Designing a minibinder for the flagellar protein FlgN

The target is FlgN, a bacterial flagellar protein. Its binding site is a largely helical surface that mixes nonpolar side chains with polar and charged ones.

Target sequence: MQSNIIEKLYASFADLETAIESAKRTLAQKENVPAEIVERLKSYDGILAKQRGLAASLCEFINQGNWDEVSRHVGLINGLSAMIRDDARAILAALTDDTRVTEEEDINFC

Starting binder, 93 residues with three helices: PPPPRDDEEALAIIIQLIDEQQEDLLARFTDGELPEPRLSSPEQRAAYARAAERVRRWYRIYERYARLRTKDYRRYWREYRAFILREVDEVDQ

Predicted structure:
Amino acid sequence: MQSNIIEKLYASFADLETAIESAKRTLAQKENVPAEIVERLKSYDGILAKQRGLAASLCEFINQGNWDEVSRHVGLINGLSAMIRDDARAILAALTDDTRVTEEEDINFC
Amino acid sequence: PPPPRDDEEALAIIIQLIDEQQEDLLARFTDGELPEPRLSSPEQRAAYARAAERVRRWYRIYERYARLRTKDYRRYWREYRAFILREVDEVDQ
């Protein structure tokens, strides 16, 4: 039971690492990407590294039955994930709105 | 999961993965429903109940920052990032 939750968490970190690297690669192929967006994606690596450290500590606290520290670490992991997700949504919205409004969609603003 | 074809799909995959992760972890702790064998004693149940309330407090704090997101995203990002990274650093102490 407990190992299943920890295994899912580590699998999630591995999947996120792969997805972040894919996003960096696809954005690096574009010439008009603002440097700020590239730097924000690079910052996700540091956030993921903090999550992995918290997960290692989380595993220890579960084994100890220290539920105060378990809950604290869960909250921090989720808070760091929310930071990545919200920023990724903002980048996606910026890329989608600029492209779809000006070039490919129906041009009925008038 | 299949590899992304472009940057929009790559970002959508990141968002989807995090939504799935948070549903698995956050719902279990905020609802107090994580079925752990170590919760059979009254002392463990009491400790877990206190810990679950701490997770709910974290969620309420995030919600306060998240309300800024629709009004001023850059302020939300700066302030929430500063808050959460400070809390992580305190754990390392």
């Amino acid at each position: 039971m407990q190992s299943n939750i920890i295994e899912k968490l580590y699998a999630s970190f591995a999947d996120l690492e792969t997805a972040i690297e894919s996003a960096k690669r696809t954005l690096a192929q574009k010439e008009n990407v603002p440097a700020e967006i590239v730097e924000r994606l690079k910052s996700y690596d540091g956030i993921l590294a903090k999550q992995r450290g918290l997960a290692a500590s989380l595993c220890e606290f579960i084994n100890q039955g220290n539920w105060d520290e378990v809950s604290r670490h869960v909250g921090l992991i989720n808070g760091l994930s929310a930071m990545i997700r919200d920023d990724a949504r903002a980048i996606l919205a910026a890329l989608t709105d600029d492209t779809r409004v000006t070039e490919e969609e129906d041009i009925n603003f008038c | 999961p299949p590899p992304p074809r472009d940057d929009e799909e790559a970002l959508a995959i990141i968002i989807q993965l995090i939504d799935e992760q948070q549903e698995d972890l956050l719902a279990r702790f905020t609802d107090g429903e994580l079925p752990e064998p170590r919760l059979s004693s009254p002392e463990q149940r009491a400790a877990y109940a206190r810990a679950a309330e701490r997770v709910r407090r974290w969620y309420r704090i995030y919600e306060r920052y998240a309300r800024l997101r629709t009004k001023d995203y850059r302020r939300y990002w700066r302030e929430y990032r500063a808050f959460i990274l400070r809390e992580v650093d305190e754990v390392d102490q």

Every structure here is computed, and every binding outcome is inferred from those structures rather than measured. Each candidate edits the baseline, meaning the best design so far, and its edits carry forward only if it becomes the new baseline. Residues belong to the binder unless marked as the target's.

1. What is Ile15→Met/Leu34→Phe predicted to do to the strength of the complex? Result: Strengthens it, and this becomes the baseline. In helix 1, Met15 keeps isoleucine's contacts with target Ala88 and Arg89 and adds target Arg85. In the following loop, Phe34 reaches beyond target Ile5 to target Ile62 and Val74. Broader packing may outweigh the salt bridge lost between Asp19 and target Arg89, but neither edit can be credited alone.

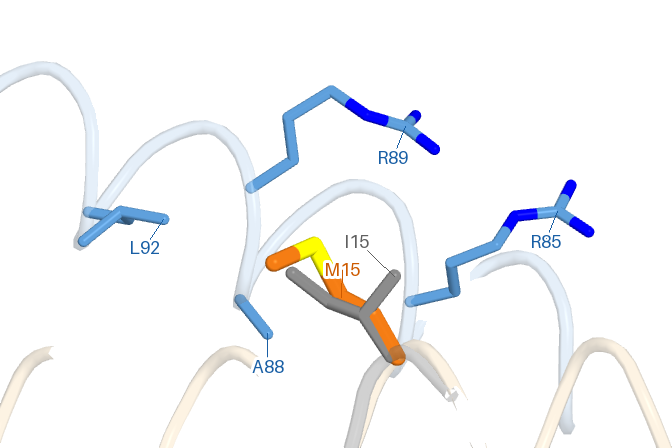
Ile15→Met beside target Arg85, Ala88, Arg89 and Leu92, with the old side chain gray, the new one orange and target residues blue. These views use one predicted model apiece and draw its polar contacts as dashes; a bond that most other predictions lack is treated as absent in the text.

2. Is the Arg69→Lys/Lys71→Gln candidate expected to hold the target more tightly? Result: Seemingly not; its grip loosens. At loop position 69, lysine preserves both the salt bridge to target Asp86 and the closeness to like-charged target Arg89. Position 71 loses only a glancing contact with target Glu105. These small differences do not explain the decline.

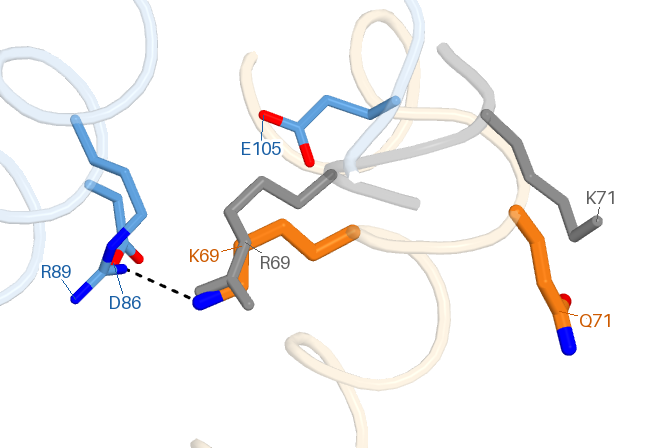
Arg69→Lys/Lys71→Gln with target Asp86, Arg89 and Glu105.

3. If Arg74→Tyr were made, would predicted binding suffer? Result: No, it would hold steady, and the baseline stays. Arg74, in helix 3, has no consistent target partner, and tyrosine only grazes target Glu105. The position probably contributes little with either side chain.

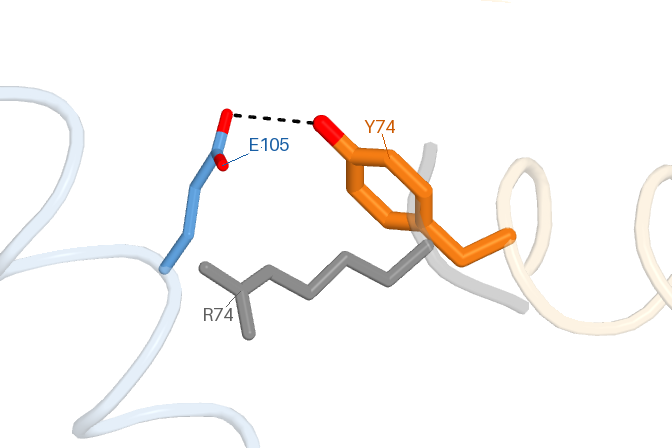
Arg74→Tyr near target Glu105, with the old binder overlaid on the new pose.

4. What does Phe83→Arg do to the computed strength of the complex? Result: Strengthens it, so Arg83 joins the baseline. Neither side chain makes lasting contact with the target from this helix 3 position. Elsewhere, hydrogen bonds appear from Arg54 to target Ser71 and from Tyr73 to target Asp86, while Gln22 loses one to target Arg85. Any benefit is presumably indirect.

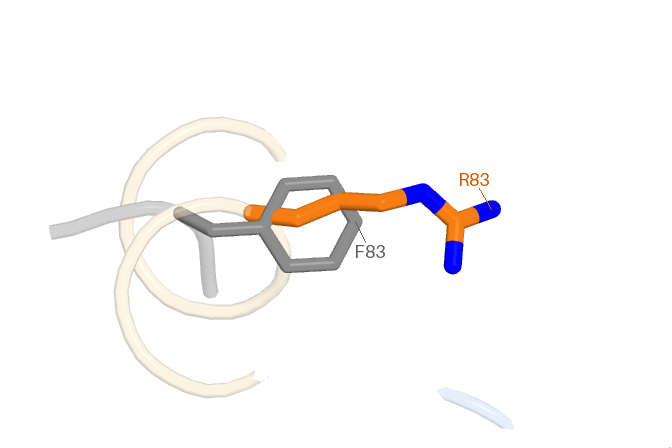
Phe83→Arg, with no target residue near enough to draw.

5. Does the Ala10→Gly/Phe29→His candidate hold the target more tightly in the model? Result: Seemingly not; its grip loosens greatly. Gly10 gives up most of alanine's packing against target Ala23, while His29 retains target Val74 and adds target Ser71. Glycine may destabilize helix 1, and histidine is more polar than phenylalanine beside a valine. Either or both could be responsible.

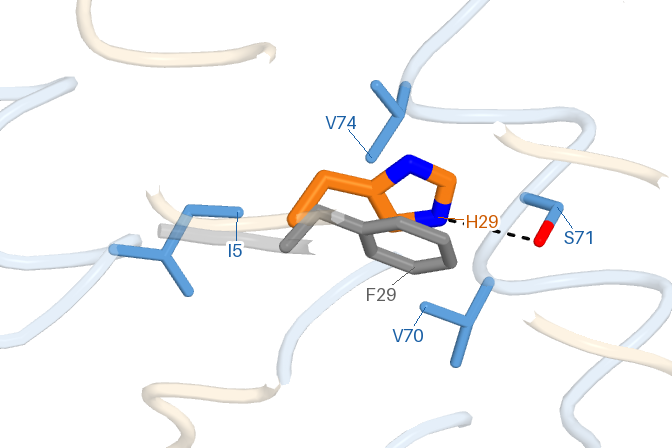
Phe29→His among target Ile5, Val70, Ser71 and Val74.

6. If Gln21→Leu were made, would modelled binding suffer? Result: No, it would actually improve, and Leu21 enters the baseline. In helix 1, glutamine lies against target Leu9 and Ser12 and hydrogen-bonds to target Ser12 and Ser81. Leucine gives up those bonds, keeps the packing and reaches target Phe13, while neighboring Gln22 gains contacts with target Asn78 and Ser81. Despite its serines, this patch appears to prefer a nonpolar partner, which costs less to remove from water.

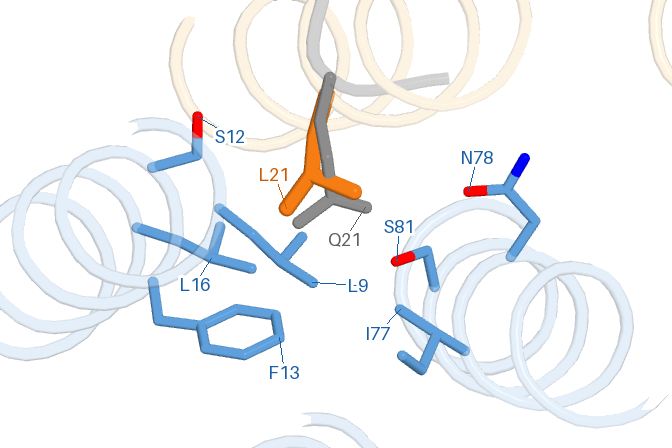
Gln21→Leu with target residues including Leu9, Ser12, Phe13 and Ser81.

7. What is Ile18→Thr/Gln44→Ser expected to do to the strength of the complex? Result: Weakens it sharply. In helix 1, Thr18 still meets target Leu16, Ser81 and Ile84, but no longer target Arg85. In helix 2, Ser44 keeps a hydrogen bond to target Trp67 and loses one to the backbone of target Gly65. Shorter reach at either position may matter, as may a hydroxyl placed among nonpolar neighbors.

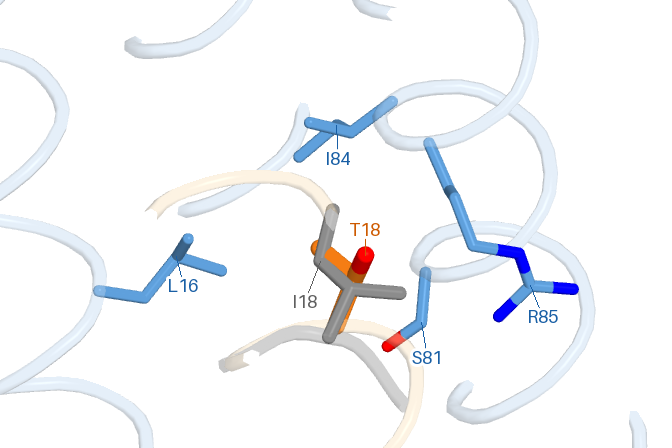
Ile18→Thr beside target Leu16, Ser81, Ile84 and Arg85.

8. Is the Asp7→Pro/Val88→Leu candidate predicted to hold on more tightly? Result: Seemingly not; its grip stays similar, and neither edit is kept. Early in helix 1, Pro7 loses the salt bridge to target Lys30 but still rests against it and adds target Thr26. In helix 3, Leu88 extends valine's contacts to target Leu54. Added packing at either site may offset the lost charge pair.

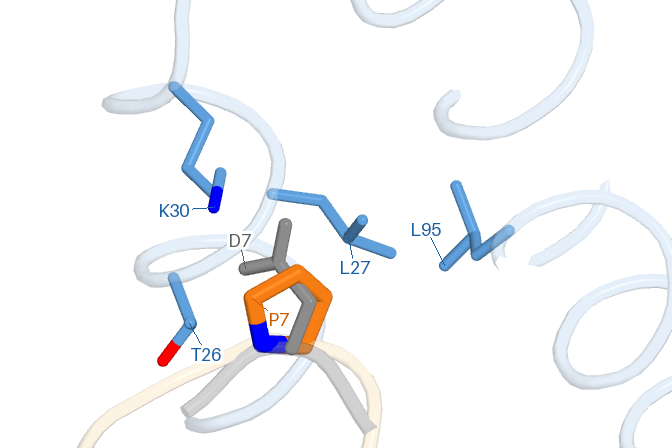
Asp7→Pro with target Thr26, Leu27, Lys30 and Leu95.

9. If Leu25→Asp were made, would computed binding suffer? Result: Yes, severely. Leu25, in helix 1, nestles among target Ile5, Leu9, Val74 and Ile77. With aspartate, the binder cannot be placed reliably on the target, so its new contacts are unknown. The likely problem is the cost of burying a negative charge in a nonpolar pocket.

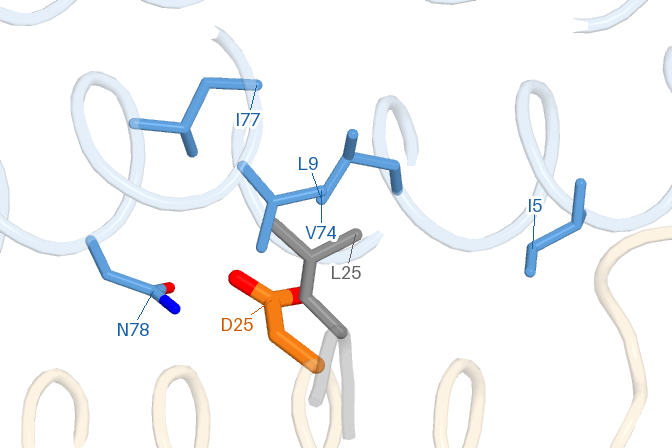
Leu25→Asp with target Ile5, Leu9, Val74, Ile77 and Asn78.

10. What does Pro4→Glu/Arg28→Asn do to the modelled strength of the complex? Result: Weakens it. Loop position 4 has no stable target contact before or after. Arg28, in helix 1, hydrogen-bonds to target Asn4 and lies along target Ile5 and Lys8, whereas the shorter asparagine meets only the isoleucine. That suggests a loss of reach, though the edits are not tested separately.

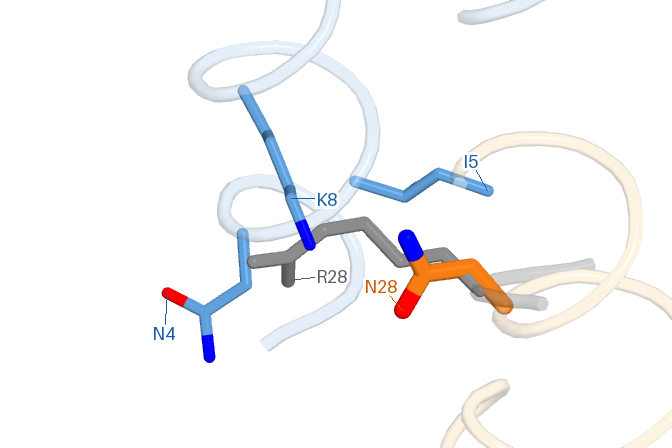
Arg28→Asn beside target Asn4, Ile5 and Lys8.

11. Is the Asp7→Gln candidate expected to hold the target more tightly? Result: Seemingly not; its grip loosens. Glutamine stays against target Leu27 and Leu95 but loses both the salt bridge and the packing with target Lys30. Proline in candidate 8 keeps that packing, so contact with the lysine may matter beyond charge alone, although the second edit there clouds the comparison.

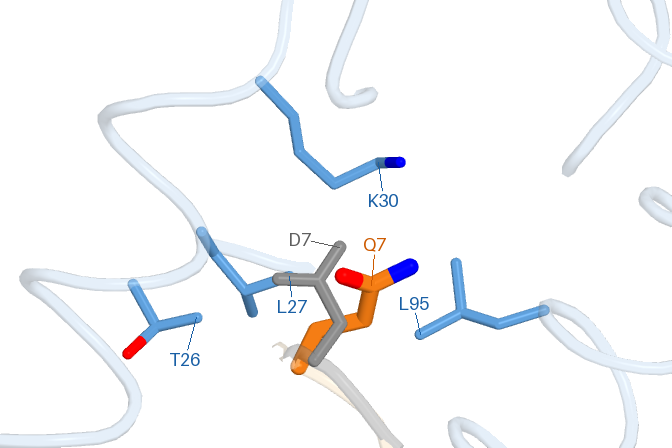
Asp7→Gln with target Thr26, Leu27, Lys30 and Leu95.

12. If Leu11→Met were made, would predicted binding suffer? Result: No, it would hold steady, and the baseline keeps leucine. From helix 1, both side chains cover target Ala88, Ile91 and Leu92, and methionine also reaches target Leu41. This nonpolar patch seems to be adequately filled by either.

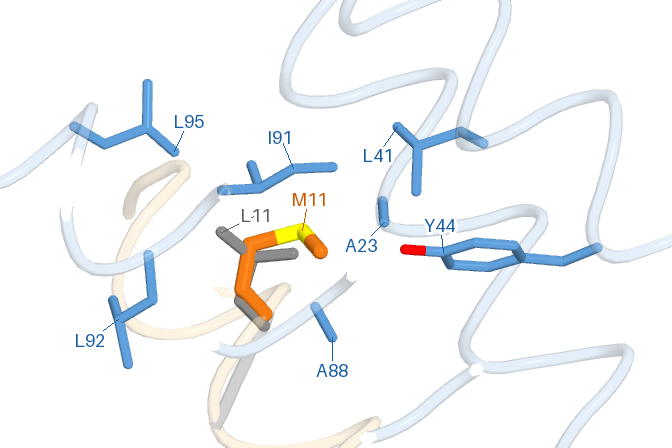
Leu11→Met among target residues including Leu41, Ala88, Ile91 and Leu92.

13. What is Pro35→Gly predicted to do to the strength of the complex? Result: Weakens it. The loop proline rests on target Gln2, while glycine merely brushes target Trp67. Phe29 and Phe34 both lose their packing on that tryptophan, and Leu25 loses target Ile5. Proline's rigid ring may hold these neighbors in place in a way that flexible glycine cannot.

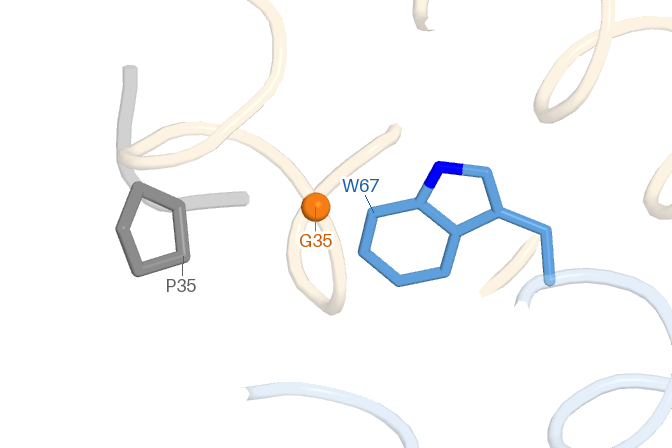
Pro35→Gly near target Trp67, with the old binder overlaid on the new pose.

14. Does the Trp77→His candidate hold on more tightly in the model? Result: Seemingly not; its grip becomes much looser. In helix 3, tryptophan spans target Ala82 and Asp86, but histidine touches only the aspartate. Farther away, Phe29 loses target Trp67. The smaller, more polar ring probably covers this surface less well and may shift how the binder sits.

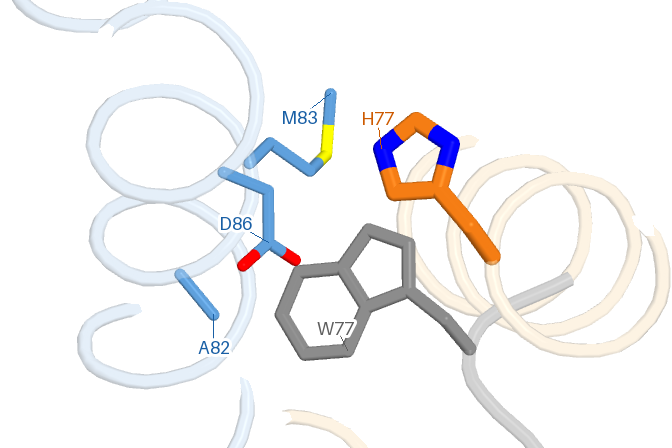
Trp77→His beside target Ala82, Met83 and Asp86.

15. If Gln44→Tyr/Tyr73→Arg were made, would modelled binding suffer? Result: Yes, heavily. Tyr44 leans on target Gly65 but lacks glutamine's hydrogen bonds to that residue's backbone and to target Trp67. In helix 3, Tyr73 hydrogen-bonds to target Asp86 and Arg89, whereas Arg73 forms a salt bridge with the former and brings like charge near the latter. Lost hydrogen bonds and repulsion may together outweigh the new bridge.

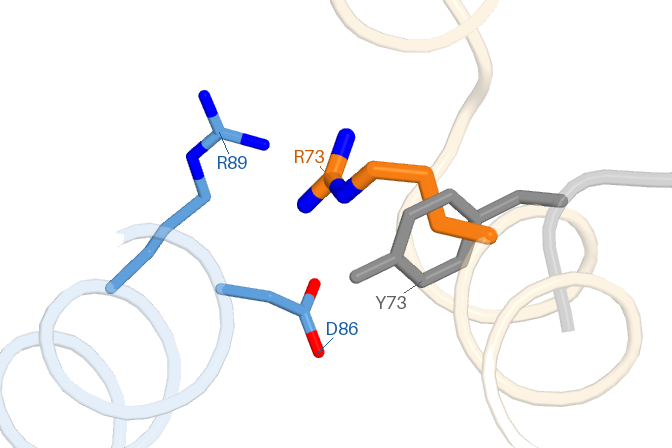
Tyr73→Arg with target Asp86 and Arg89.

16. What does Gln22→Glu do to the computed strength of the complex? Result: Weakens it greatly. In helix 1, Gln22 packs against target Asn78 and Ser81 and shares backbone-involving hydrogen bonds with the asparagine. Glutamate loses those bonds and the serine contact while gaining a salt bridge to target Arg85. Its side chain cannot donate a hydrogen bond as an amide can, and the charge pair apparently fails to compensate.

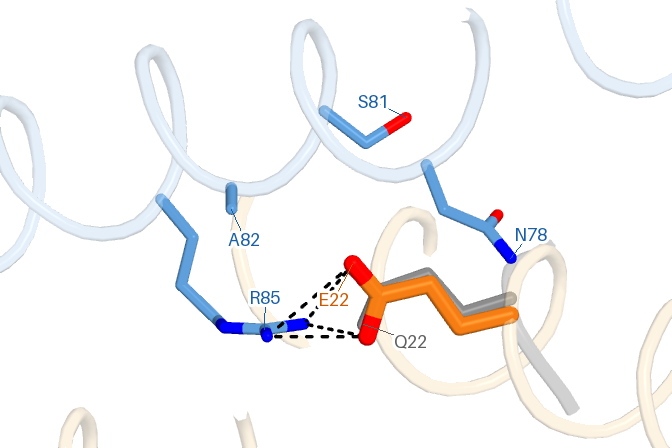
Gln22→Glu among target Asn78, Ser81, Ala82 and Arg85.

17. Is the Val55→Ala candidate predicted to hold the target more tightly? Result: Seemingly yes, and it becomes the baseline. In helix 2, valine presses on target Ser71 and Val74, while alanine only skims the serine. Target Ser71 now hydrogen-bonds to the backbone of Ala51 instead of to Arg54. A smaller side chain may let the helix settle more comfortably, even though it touches less itself.

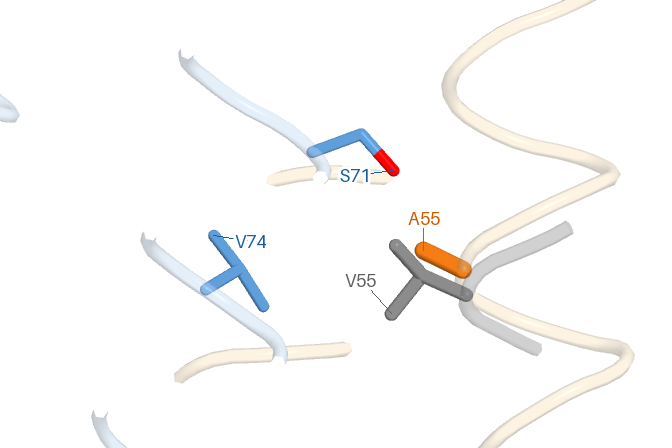
Val55→Ala beside target Ser71 and Val74.

18. If Trp77→Arg were made, would predicted binding suffer? Result: Yes, it would. In this baseline, tryptophan covers target Ala82, Met83 and Asp86 and hydrogen-bonds to the aspartate. Arginine hardly meets that aspartate, despite their opposite charges. Together with the histidine result, this suggests that the broad ring is what suits the site.

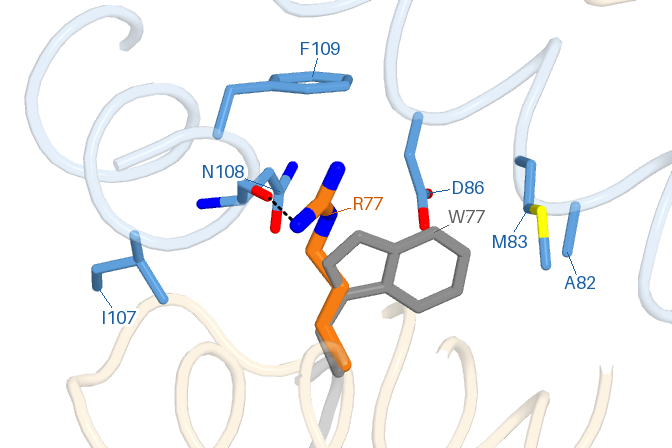
Trp77→Arg with target residues including Ala82, Met83 and Asp86.

19. What is Leu17→Glu/Pro37→Gly expected to do to the strength of the complex? Result: Nothing notable, so the baseline stands. In helix 1, Leu17 lies against target Asp15 and Leu16. Glutamate keeps the leucine contact but puts like charge near the aspartate. Loop position 37 has no regular target partner either way. Position 17 may be exposed enough for water to soften the repulsion.

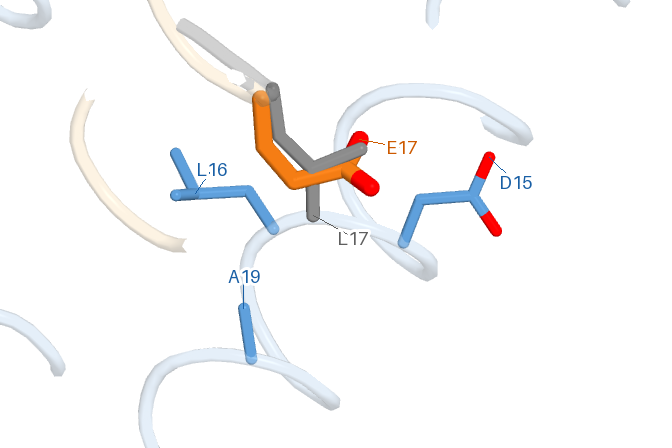
Leu17→Glu beside target Asp15, Leu16 and Ala19.

The best design overall is candidate 17, which carries Ile15→Met/Gln21→Leu/Leu34→Phe/Val55→Ala/Phe83→Arg. It is predicted to bind far better than the starting binder, and its interface is modelled with confidence.

Final sequence: PPPPRDDEEALAIIMQLIDELQEDLLARFTDGEFPEPRLSSPEQRAAYARAAERARRWYRIYERYARLRTKDYRRYWREYRARILREVDEVDQ

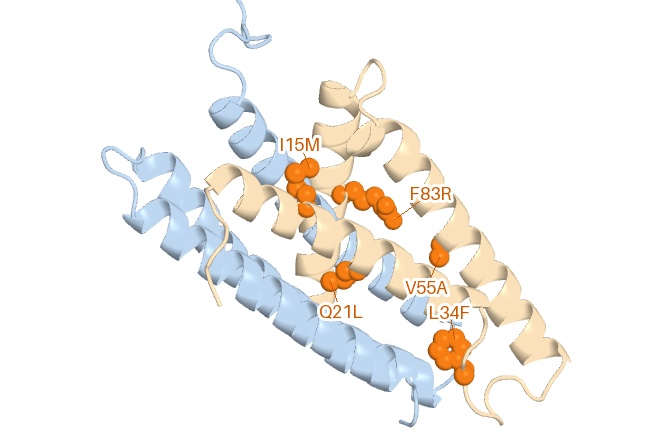
The whole final complex, with the target pale blue, the binder pale orange and the side chains that differ from the start shown as orange spheres.

Against FlgN, the predictions favor a nonpolar face along helix 1. Leu21 and Leu25 fill the region around target Leu9, Phe13, Val74 and Ile77, while position 11 accepts leucine or methionine. Met15, Ile18, Phe29 and the loop's Phe34 extend this face, though their support comes from paired edits. Particular polar partners complement it: a neutral amide at position 22 for target Asn78, and aspartate at position 7, or possibly another residue that stays against target Lys30.

Beyond that helix, the predictions favor a rigid proline at position 35, a small alanine at position 55 opposite target Ser71, and a broad tryptophan at position 77 over target Ala82, Met83 and Asp86. Arginine is preferred to phenylalanine at position 83, without a direct contact to explain it. The predictions argue against putting charge in the nonpolar pocket, making position 35 flexible, and trading established packing or hydrogen bonds for a possible salt bridge near target Arg85 and Asp86.